# Notebook: a nanobody against a DUF4160 domain-containing protein

The target was a DUF4160 domain-containing protein from Gemmatimonadota; the chain shown may be one domain of it. The binder was a nanobody of 126 residues. Both chains were numbered sequentially from their first residue, so the binder's numbers are not a standard antibody scheme.

Target sequence: MPTVLKTAGFIIRVHGPPREHPPPHVHVERGHDELVVIRLGTATSPPSVWAVYRMRNVDVLRAFRLVETHHALIDAAWRRLHG

Starting binder sequence: QVQLVESGGGSVQAGGSLRLSCAASGNTSSILAYGWFRQAPGKEREGVAALSSGEPDTYYADSVKGRFTVSLDNAKNTVYLQMNSLKPEDTALYYCAALSKDDDDDDGGQKRSLYWGQGTQVTVSA

Computed backbone of the complex, before any changes:
């Protein structure tokens, strides 16, 4: 599972599913136990948060913005892994 | 759905102060956190300050710590950004954002949506 970017104490990763073609998404990690899973947006749908684990809401906002800022890089990494 | 309207932008000389407001409407009881972001020409949009709607958690970018203060009036569903000791580098379009619980919960997670205002311009002259 490659790391796409590390910035501002966050690690943005793209995970490959073994058997499915899920909608494009990323895992944004912070510290040892904080995680937010963000579904990437499309031309017709804005990005959204699928799950939050142990991350403060202010940090979820920061993570969400970082995903939007780096959307092109993240989307390219997703496509390389999924296809 | 959540709608956000910023106000309070304007022009000021370096060293001055401005107070931005962001009025939230719609399903405001679902809002978990508010944030202020800014974008200067030719730069990426960056986070400036944020706070949780129900607890004293805050975040400030290092570049604004000690100069900017974010606060919330829950009765008015309005978040404020007090900007003191303004510098030309603070010139940007300032956006309000809200992190909201999604109306349609499912078993797979704790869905959230991010809403944005239209932005308010802040210009700081030397």
């Amino acid at each position: 599972m490659p790391t796409v970017l590390k910035t501002a104490g966050f690690i943005i990763r793209v995970h490959g599913p073994p058997r499915e073609h899920p909608p494009p998404h990323v895992h944004v990690e912070r510290g040892h136990d904080e995680l937010v899973v963000i579904r990437l947006g499309t031309a017709t749908s804005p990005p959204s948060v699928w799950a939050v684990y142990r991350m403060r809401n202010v940090d979820v906002l920061r993570a969400f913005r970082l995903v939007e800022t780096h959307h092109a890089l993240i989307d390219a990494a997703w496509r390389r892994l999924h296809g | 759905q959540v709608q956000l309207v910023e106000s309070g932008g304007g022009s000021v000389q370096a060293g001055g102060s401005l107070r931005l407001s962001c009025a939230a409407s719609g399903n405001t009881s679902s809002i978990l956190a508010y944030g202020w972001f800014r974008q200067a020409p030719g730069k990426e949009r960056e986070g400036v300050a944020a706070l949780s709607s129900g607890e004293p958690d805050t975040y400030y970018a290092d570049s604004v710590k000690g100069r900017f203060t974010v606060s919330l009036d829950n009765a008015k569903n309005t978040v404020y950004l007090q900007m003191n000791s303004l510098k030309p580098e603070d010139t940007a379009l300032y956006y309000c954002a809200a992190l909201s619980k999604d109306d349609d919960d499912d078993d797979g997670g704790q869905k959230r949506s991010l809403y944005w205002g239209q932005g308010t311009q802040v210009t700081v002259s030397a």

Every structure and every outcome below was computed by a prediction model, and none has been tested at the bench.

The modelled site on the target had two main parts. One was a strand running from Ser48 to Tyr53, including Val49, Trp50, Ala51 and Val52. The other was a helix from Asn57 to Thr69, which offered the nonpolar Val58, Val60, Leu61 and Phe64 alongside the charged Arg62, Arg65 and Glu68. Target Arg56 sat in the loop between them.

In the starting pose, binder Leu99 and Leu114, both in CDR3, lay against the nonpolar helix face, and Arg112 of CDR3 paired backbone to backbone with target Val49. In CDR2, Ala50 and Tyr59 contacted target Val58, while Asp57 formed a salt bridge with target Arg56. Framework residues Phe37, Arg45 and Trp116 met target Arg65. Each mutant below was compared with the best design so far.

## 1. p.Gly109His

For the p.Gly109His mutant, the predicted strength of binding grew, and it became the best design so far. Position 109 is in CDR3, facing the target strand. Glycine had made only slight contact with target Trp50 and Ala51; the histidine packed against Trp50. Elsewhere, binder Asp106 gained a salt bridge with target Arg39, while Leu99 lost its contact with Leu61. A likely reason for the gain is that an aromatic ring offered Trp50 a surface that glycine lacks.

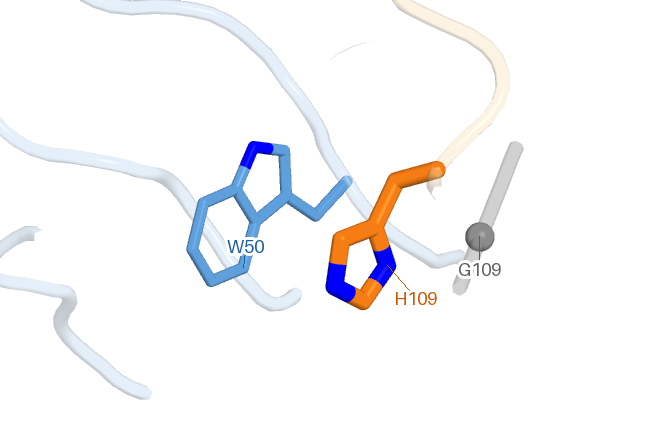
Close-up of p.Gly109His near target Trp50, with the old binder laid onto the new pose; the old side chain is gray, the new one orange and the target blue. These views use one predicted model apiece and draw its polar contacts as dashes; some don't hold up in repeat predictions, and the text doesn't count them.

## 2. p.Asp106Ile + p.Asp107Trp

Predicted affinity for p.Asp106Ile + p.Asp107Trp: no departure from the best design so far, which was kept. Both positions are in CDR3. Asp106 had bridged to target Arg39 and had both hydrogen-bonded to and packed on Trp50; the isoleucine held no lasting contact. Position 107 had none before or after. The contacts alone would have suggested a loss, so they do not explain the level result.

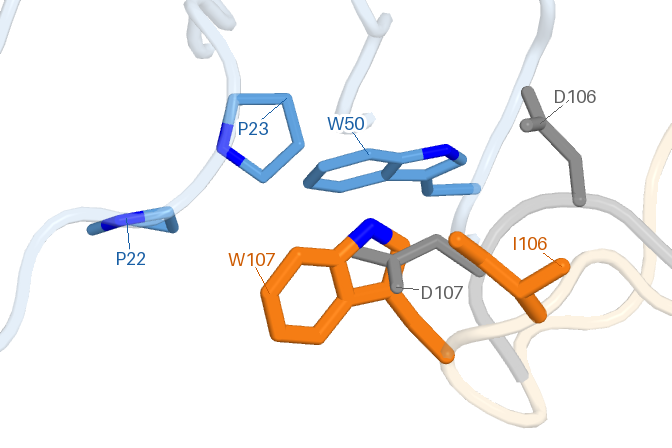
Close-up of p.Asp106Ile + p.Asp107Trp with target Pro22, Pro23 and Trp50, the old binder laid onto the new pose.

## 3. p.Gly35Leu + p.Ala97Leu

The binder bearing p.Gly35Leu + p.Ala97Leu was predicted to underperform the best design so far by a large margin, and was set aside. Gly35, in CDR1, and Ala97, at the start of CDR3, had each only grazed target Leu61. The model gave no trustworthy placement for the mutant, so its contacts could not be compared. Two bulky leucines may have been too large for positions held by such small residues, but the pair was tested together and neither can be blamed alone.

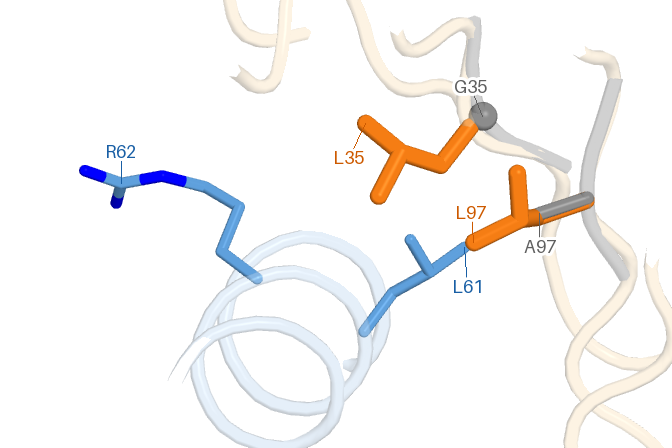
Close-up of p.Gly35Leu + p.Ala97Leu with target Leu61 and Arg62, the variant laid onto the earlier design's pose.

## 4. p.Asp106Tyr + p.Arg112Tyr

The p.Asp106Tyr + p.Arg112Tyr mutant was predicted to be affinity-preserving, so the best design so far stood. At 106, tyrosine gave up the aspartate's contacts with target Arg39 and Trp50. At 112, the arginine's backbone pairing with target Val49 disappeared, yet the new tyrosine packed on Val49, Val52 and Val60. Binder Leu99 also regained Leu61. Added nonpolar contact may have offset the lost polar ones.

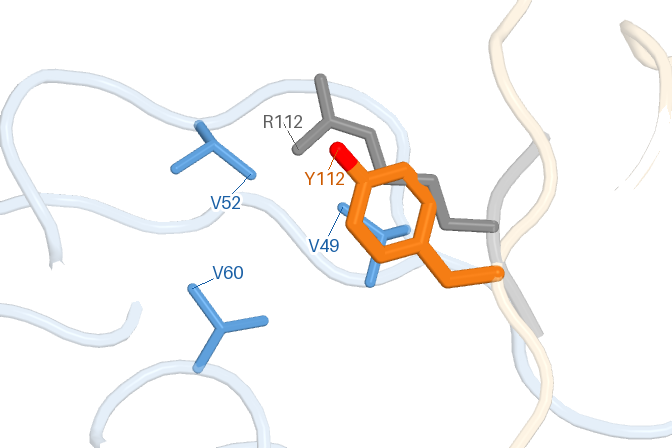
Close-up of p.Arg112Tyr with target Val49, Val52 and Val60.

## 5. p.Ser52Asp

In simulations of the complex, the p.Ser52Asp mutant was predicted to bind about as favorably as the best design so far, which was retained. Ser52, in CDR2, had lightly touched target Asn57 and Val58. The aspartate formed a hydrogen bond to Asn57, and binder Trp116 gained one to Glu68. Against that, binder Leu32 let go of Asn57 and Asp106 lost its salt bridge with Arg39. The gains and losses plausibly cancelled.

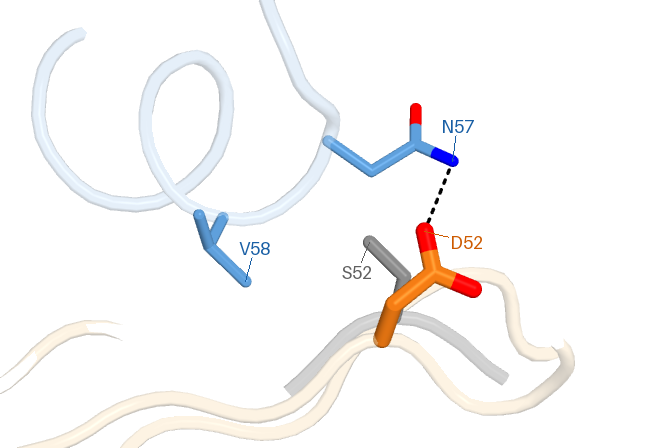
Close-up of p.Ser52Asp with target Asn57 and Val58.

## 6. p.Thr58Trp + p.Leu114Tyr

For the p.Thr58Trp + p.Leu114Tyr mutant, the predicted strength of binding shrank, and the best design so far was unchanged. In CDR2, the backbone of Thr58 had hydrogen-bonded to target Arg56; with tryptophan there, only slight contact with Arg56 and Val58 remained. In CDR3, the tyrosine at 114 kept the leucine's packing on Leu61 and Phe64 and extended it to Arg65 and Glu68. The Asp106 salt bridge with Arg39 was also lost. The missing backbone bond may have contributed, but the two replacements were not separated.

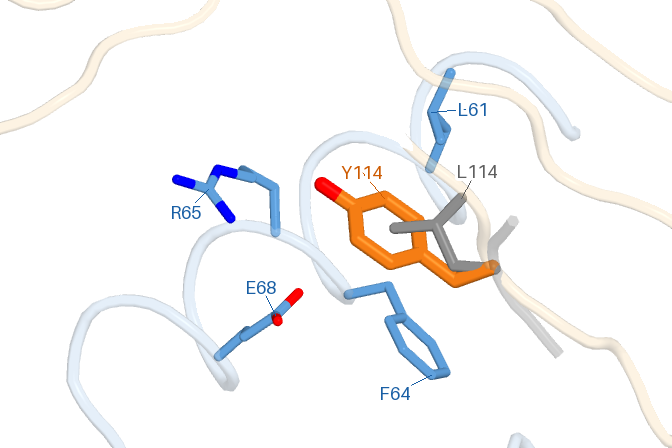
Close-up of p.Leu114Tyr with target Leu61, Phe64, Arg65 and Glu68.

## 7. p.Asp107Gly + p.Lys111Arg

Predicted affinity for p.Asp107Gly + p.Lys111Arg: an improvement over the best design so far, whose place it took. Both replacements are in CDR3. Position 107 lacked a lasting contact before and after. Lys111 had packed on target Ser48; the arginine instead lay near target Arg39, a like charge that should not help by itself. Binder Asp106 added packing on Arg39. These contacts do not clearly account for the gain, and it cannot be assigned to either replacement.

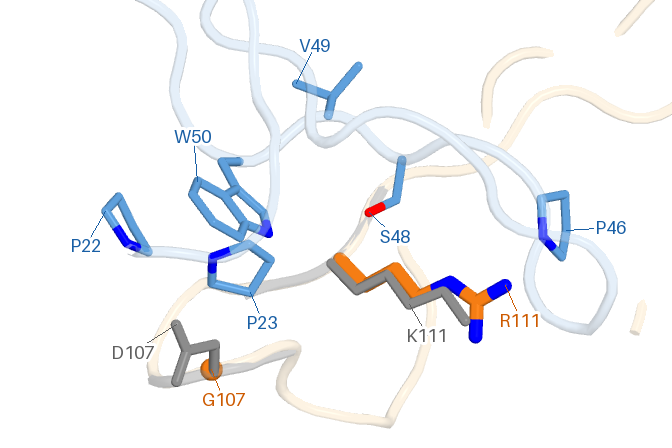
Close-up of p.Asp107Gly + p.Lys111Arg with target Pro22, Pro23, Pro46, Ser48, Val49 and Trp50.

## 8. p.Tyr34Trp + p.Leu114Tyr

The binder bearing p.Tyr34Trp + p.Leu114Tyr was predicted to fall far below the best design so far, which stayed in place. At 34, in CDR1, both the tyrosine and the tryptophan only brushed target Leu61. At 114, tyrosine packed on Leu61 and Phe64 just as leucine had. The losses lay elsewhere: binder Asp106 gave up its packing on Arg39 and its hydrogen bond to Ser48, and His109 left Trp50. The larger rings may have shifted CDR3 away from the strand, though which one mattered is unknown.

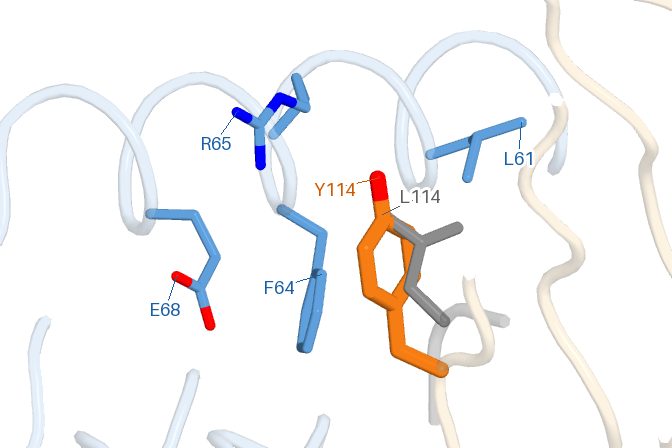
Close-up of p.Leu114Tyr with target Leu61, Phe64, Arg65 and Glu68.

## 9. p.Gly35Leu + p.Asp106Pro

The p.Gly35Leu + p.Asp106Pro mutant was predicted to be strongly affinity-lowering, and was not carried forward. Gly35 had barely met target Leu61. Asp106 had been busier, with a salt bridge to Arg39, hydrogen bonds to Ser48 and Trp50, and packing on Arg39 and Trp50. Proline cannot supply that charge, but the model placed the mutant without confidence, so no contact-level cause could be read, and the two replacements remained entangled.

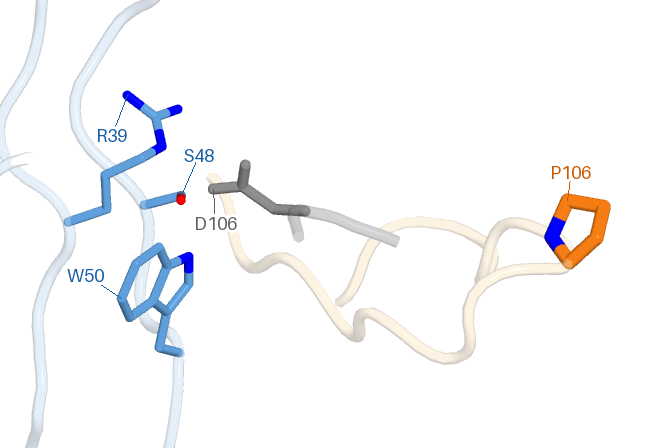
Close-up of p.Asp106Pro with target Arg39, Ser48 and Trp50, the variant laid onto the earlier design's pose.

## 10. p.Ala33Gly

In simulations of the complex, the p.Ala33Gly mutant was predicted to bind less favorably than the best design so far, which was kept. Ala33, in CDR1, had packed on target Asn57. The glycine made only a faint contact with Leu61, and binder Phe37 lost its own packing on Leu61. As this was a single replacement, the decline belongs to it; the likely reason is the loss of alanine's small nonpolar methyl group.

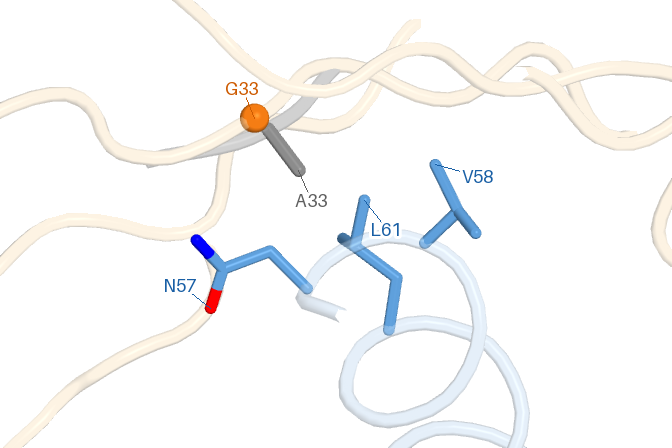
Close-up of p.Ala33Gly with target Asn57, Val58 and Leu61.

## 11. p.Leu114Val

For the p.Leu114Val mutant, the predicted strength of binding grew, and it became the best design so far. Valine kept the leucine's packing on target Leu61 and Phe64. Around it, binder Glu44 packed on Thr69, Leu99 on Asn57, and Arg112 hydrogen-bonded to Asn57. Asp106 lost its salt bridge and packing with Arg39 and its hydrogen bond to Ser48. The slightly smaller nonpolar side chain may have let the surrounding residues settle closer to the helix.

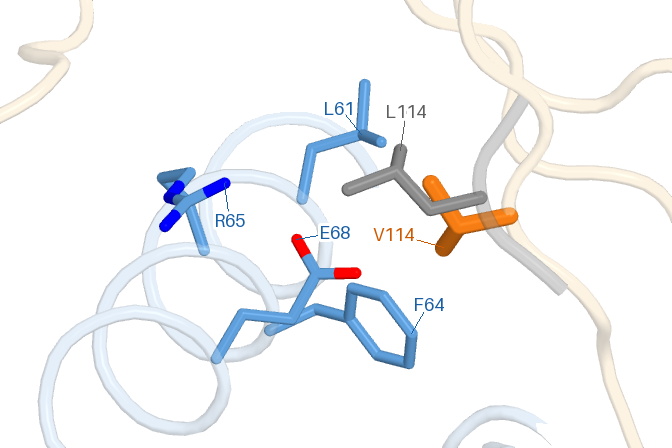
Close-up of p.Leu114Val with target Leu61, Phe64, Arg65 and Glu68.

## 12. p.Ala98Val + p.Arg112Tyr

Predicted affinity for p.Ala98Val + p.Arg112Tyr: a decline from the best design so far, which remained. At 98, in CDR3, alanine and valine alike only skimmed target Leu61. At 112, tyrosine preserved the backbone pairing with Val49 and the packing on Val49 and Val52, but the arginine's hydrogen bond to Asn57 was gone. That lost bond is a possible reason, although the added bulk at 98 was not tested apart from it.

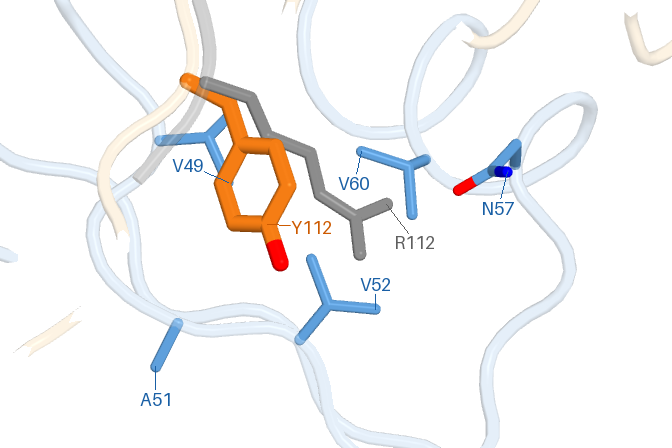
Close-up of p.Arg112Tyr with target Val49, Ala51, Val52, Asn57 and Val60.

## 13. p.Ser53Thr + p.Arg112Ser

The binder bearing p.Ser53Thr + p.Arg112Ser was predicted to outperform the best design so far and replaced it. Position 53, in CDR2, had no lasting contact with either residue. At 112, serine kept the backbone pairing with target Val49 while dropping the arginine's packing on Val49 and Val52 and its hydrogen bond to Asn57. Fewer contacts accompanied a better prediction, so the contacts do not explain it. The two replacements share the credit.

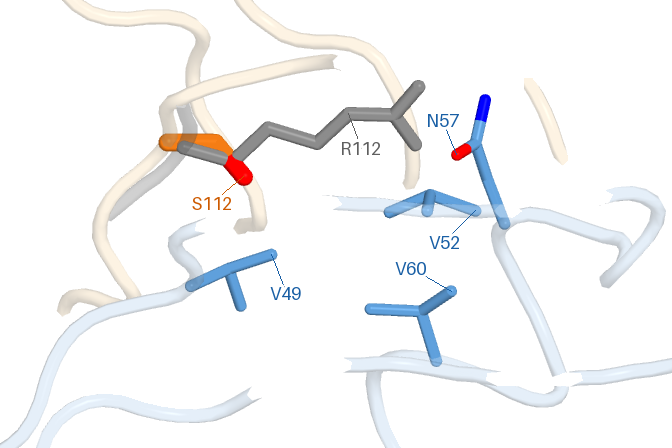
Close-up of p.Arg112Ser with target Val49, Val52, Asn57 and Val60.

## 14. p.Gly54Ser + p.Ser112Tyr

The p.Gly54Ser + p.Ser112Tyr mutant was predicted to be strongly affinity-lowering, and the best design so far held. Gly54, in CDR2, had no lasting contact; its serine only brushed target Asn57. At 112, the backbone pairing with Val49 survived, and tyrosine added packing on Val49, Ala51 and Val52. The extra contact did not translate into a better prediction. Bulk at 112 may have strained the fit, but the change at 54 came with it.

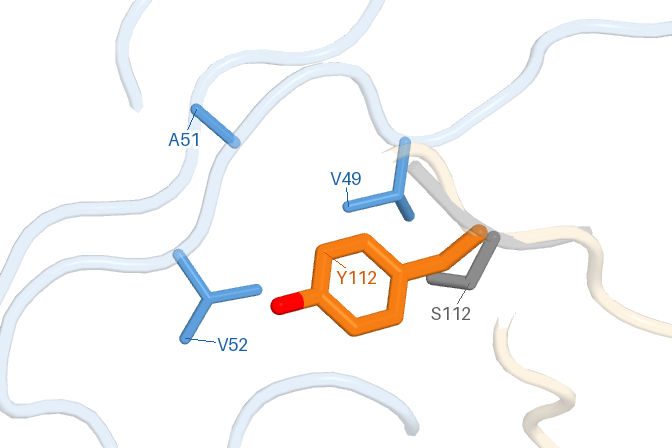
Close-up of p.Ser112Tyr with target Val49, Ala51 and Val52.

## 15. p.Ser112Tyr

In simulations of the complex, the p.Ser112Tyr mutant, now tested alone, was predicted to bind less favorably than the best design so far, which was retained. Tyrosine again kept the backbone pairing with target Val49 and packed on Val49 and Val52. In exchange, binder Arg111 lost its packing on Trp50. The larger ring probably crowded its neighbor, costing more than its own contacts returned.

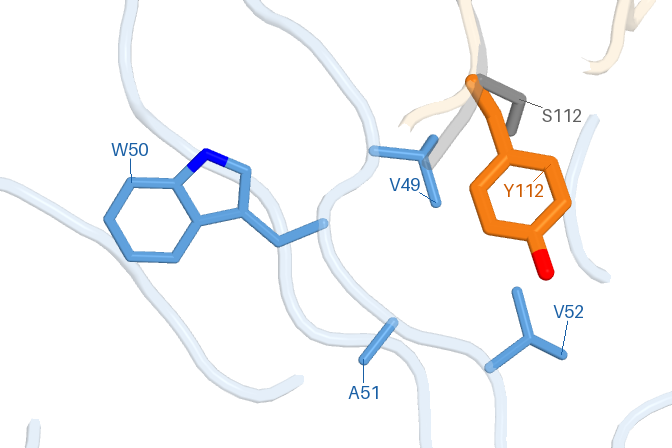
Close-up of p.Ser112Tyr with target Val49, Trp50, Ala51 and Val52.

## 16. p.Ser52Arg + p.Leu99Ala

For the p.Ser52Arg + p.Leu99Ala mutant, the predicted strength of binding shrank greatly, and the best design so far was unchanged. Ser52 had lightly touched target Asn57 and Val58, whereas Leu99 had packed on Asn57, Val60 and Leu61. No dependable pose came back for the mutant. Alanine would leave much of the leucine's nonpolar surface unfilled, a plausible cause, but the arginine at 52 was not ruled out.

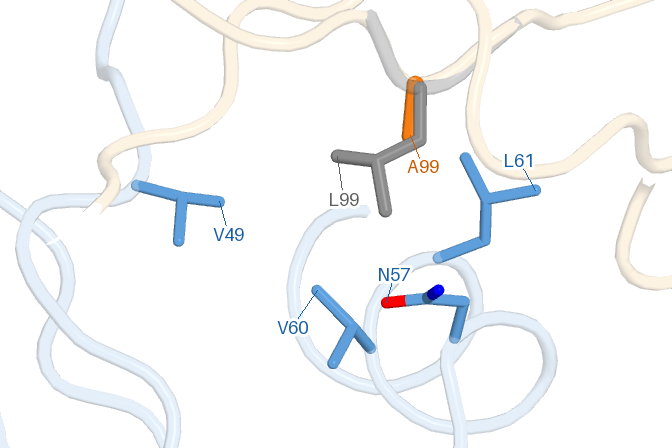
Close-up of p.Leu99Ala with target Val49, Asn57, Val60 and Leu61, the variant laid onto the earlier design's pose.

## 17. p.Ser52Asp

Predicted affinity for p.Ser52Asp, retried in the newer background: no departure from the best design so far, which was kept. The aspartate again hydrogen-bonded to target Asn57, where serine had made only light contact. Binder Phe37 gained packing on Arg62, while Asp57 lost its packing on Arg56. As before, a new polar contact seems to have been balanced by changes nearby.

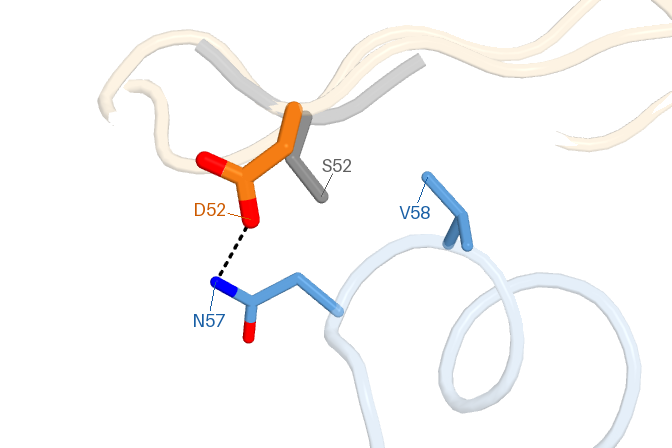
Close-up of p.Ser52Asp with target Asn57 and Val58.

## 18. p.Leu51Ala + p.Tyr59Phe

The binder bearing p.Leu51Ala + p.Tyr59Phe was predicted to perform like the best design so far, so it was not adopted. Both positions are in CDR2. Residue 51 only grazed target Val58, as leucine or as alanine. At 59, phenylalanine packed on Val58 and Arg62 exactly as tyrosine had. The shared aromatic ring probably did the work there, with the tyrosine's hydroxyl adding little.

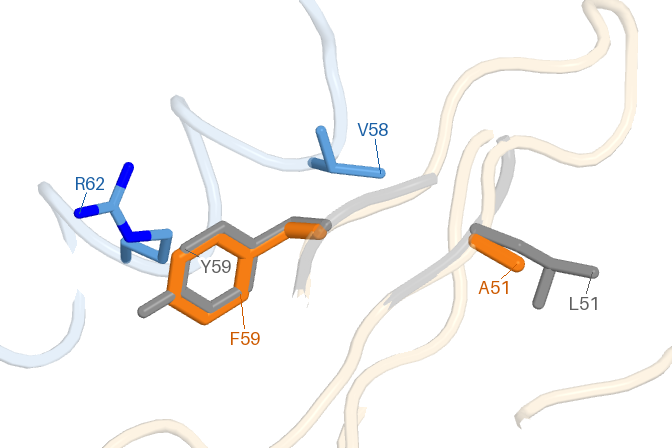
Close-up of p.Leu51Ala + p.Tyr59Phe with target Val58 and Arg62.

## The final design

The overall best was the mutant from trial 13. It carried p.Ser53Thr, p.Asp107Gly, p.Gly109His, p.Lys111Arg, p.Arg112Ser and p.Leu114Val relative to the start, and was predicted to bind far better than the starting design.

Final binder sequence: QVQLVESGGGSVQAGGSLRLSCAASGNTSSILAYGWFRQAPGKEREGVAALSTGEPDTYYADSVKGRFTVSLDNAKNTVYLQMNSLKPEDTALYYCAALSKDDDDDGGHQRSSVYWGQGTQVTVSA

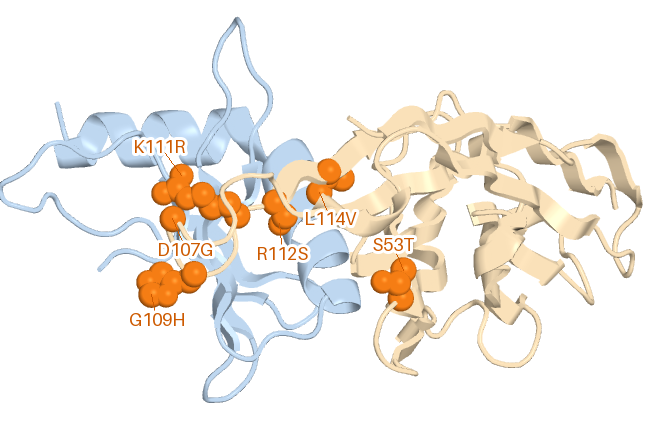
The whole final complex, with the target in pale blue, the binder in pale orange and the side chains that differ from the start as orange spheres.

## What this target wants from a binder

The predictions favor a binder that covers the nonpolar helix face and pairs with the neighboring strand. Binder position 114 wants a compact nonpolar side chain against target Leu61 and Phe64: valine was predicted to beat leucine, and tyrosine appeared only in losing pairs. Leucine at 99 fills the surface around Asn57, Val60 and Leu61 and looks worth keeping, though its alanine replacement was tested only beside another change. Alanine at 33 should not be trimmed to glycine, and an aromatic ring at 59 suits Val58 and Arg62.

Along the strand, histidine at 109 was favored over glycine. At 112, the backbone pairing with Val49 accompanied the better designs, and a small serine was preferred to tyrosine when that swap was tested alone. The benefit of serine over arginine is less certain, because it arrived with threonine at 53. The gain from glycine at 107 and arginine at 111 is likewise shared.

Some contacts mattered less than they looked. The salt bridge from Asp106 to target Arg39 was lost without penalty in some mutants, and even alongside a gain in one. A new hydrogen bond from aspartate at 52 to Asn57 twice brought no net benefit. The predictions advise against leucine at 35, which was in two heavily losing pairs, though never tested alone. More broadly, they favor side chains that fit over those that simply touch more of the target.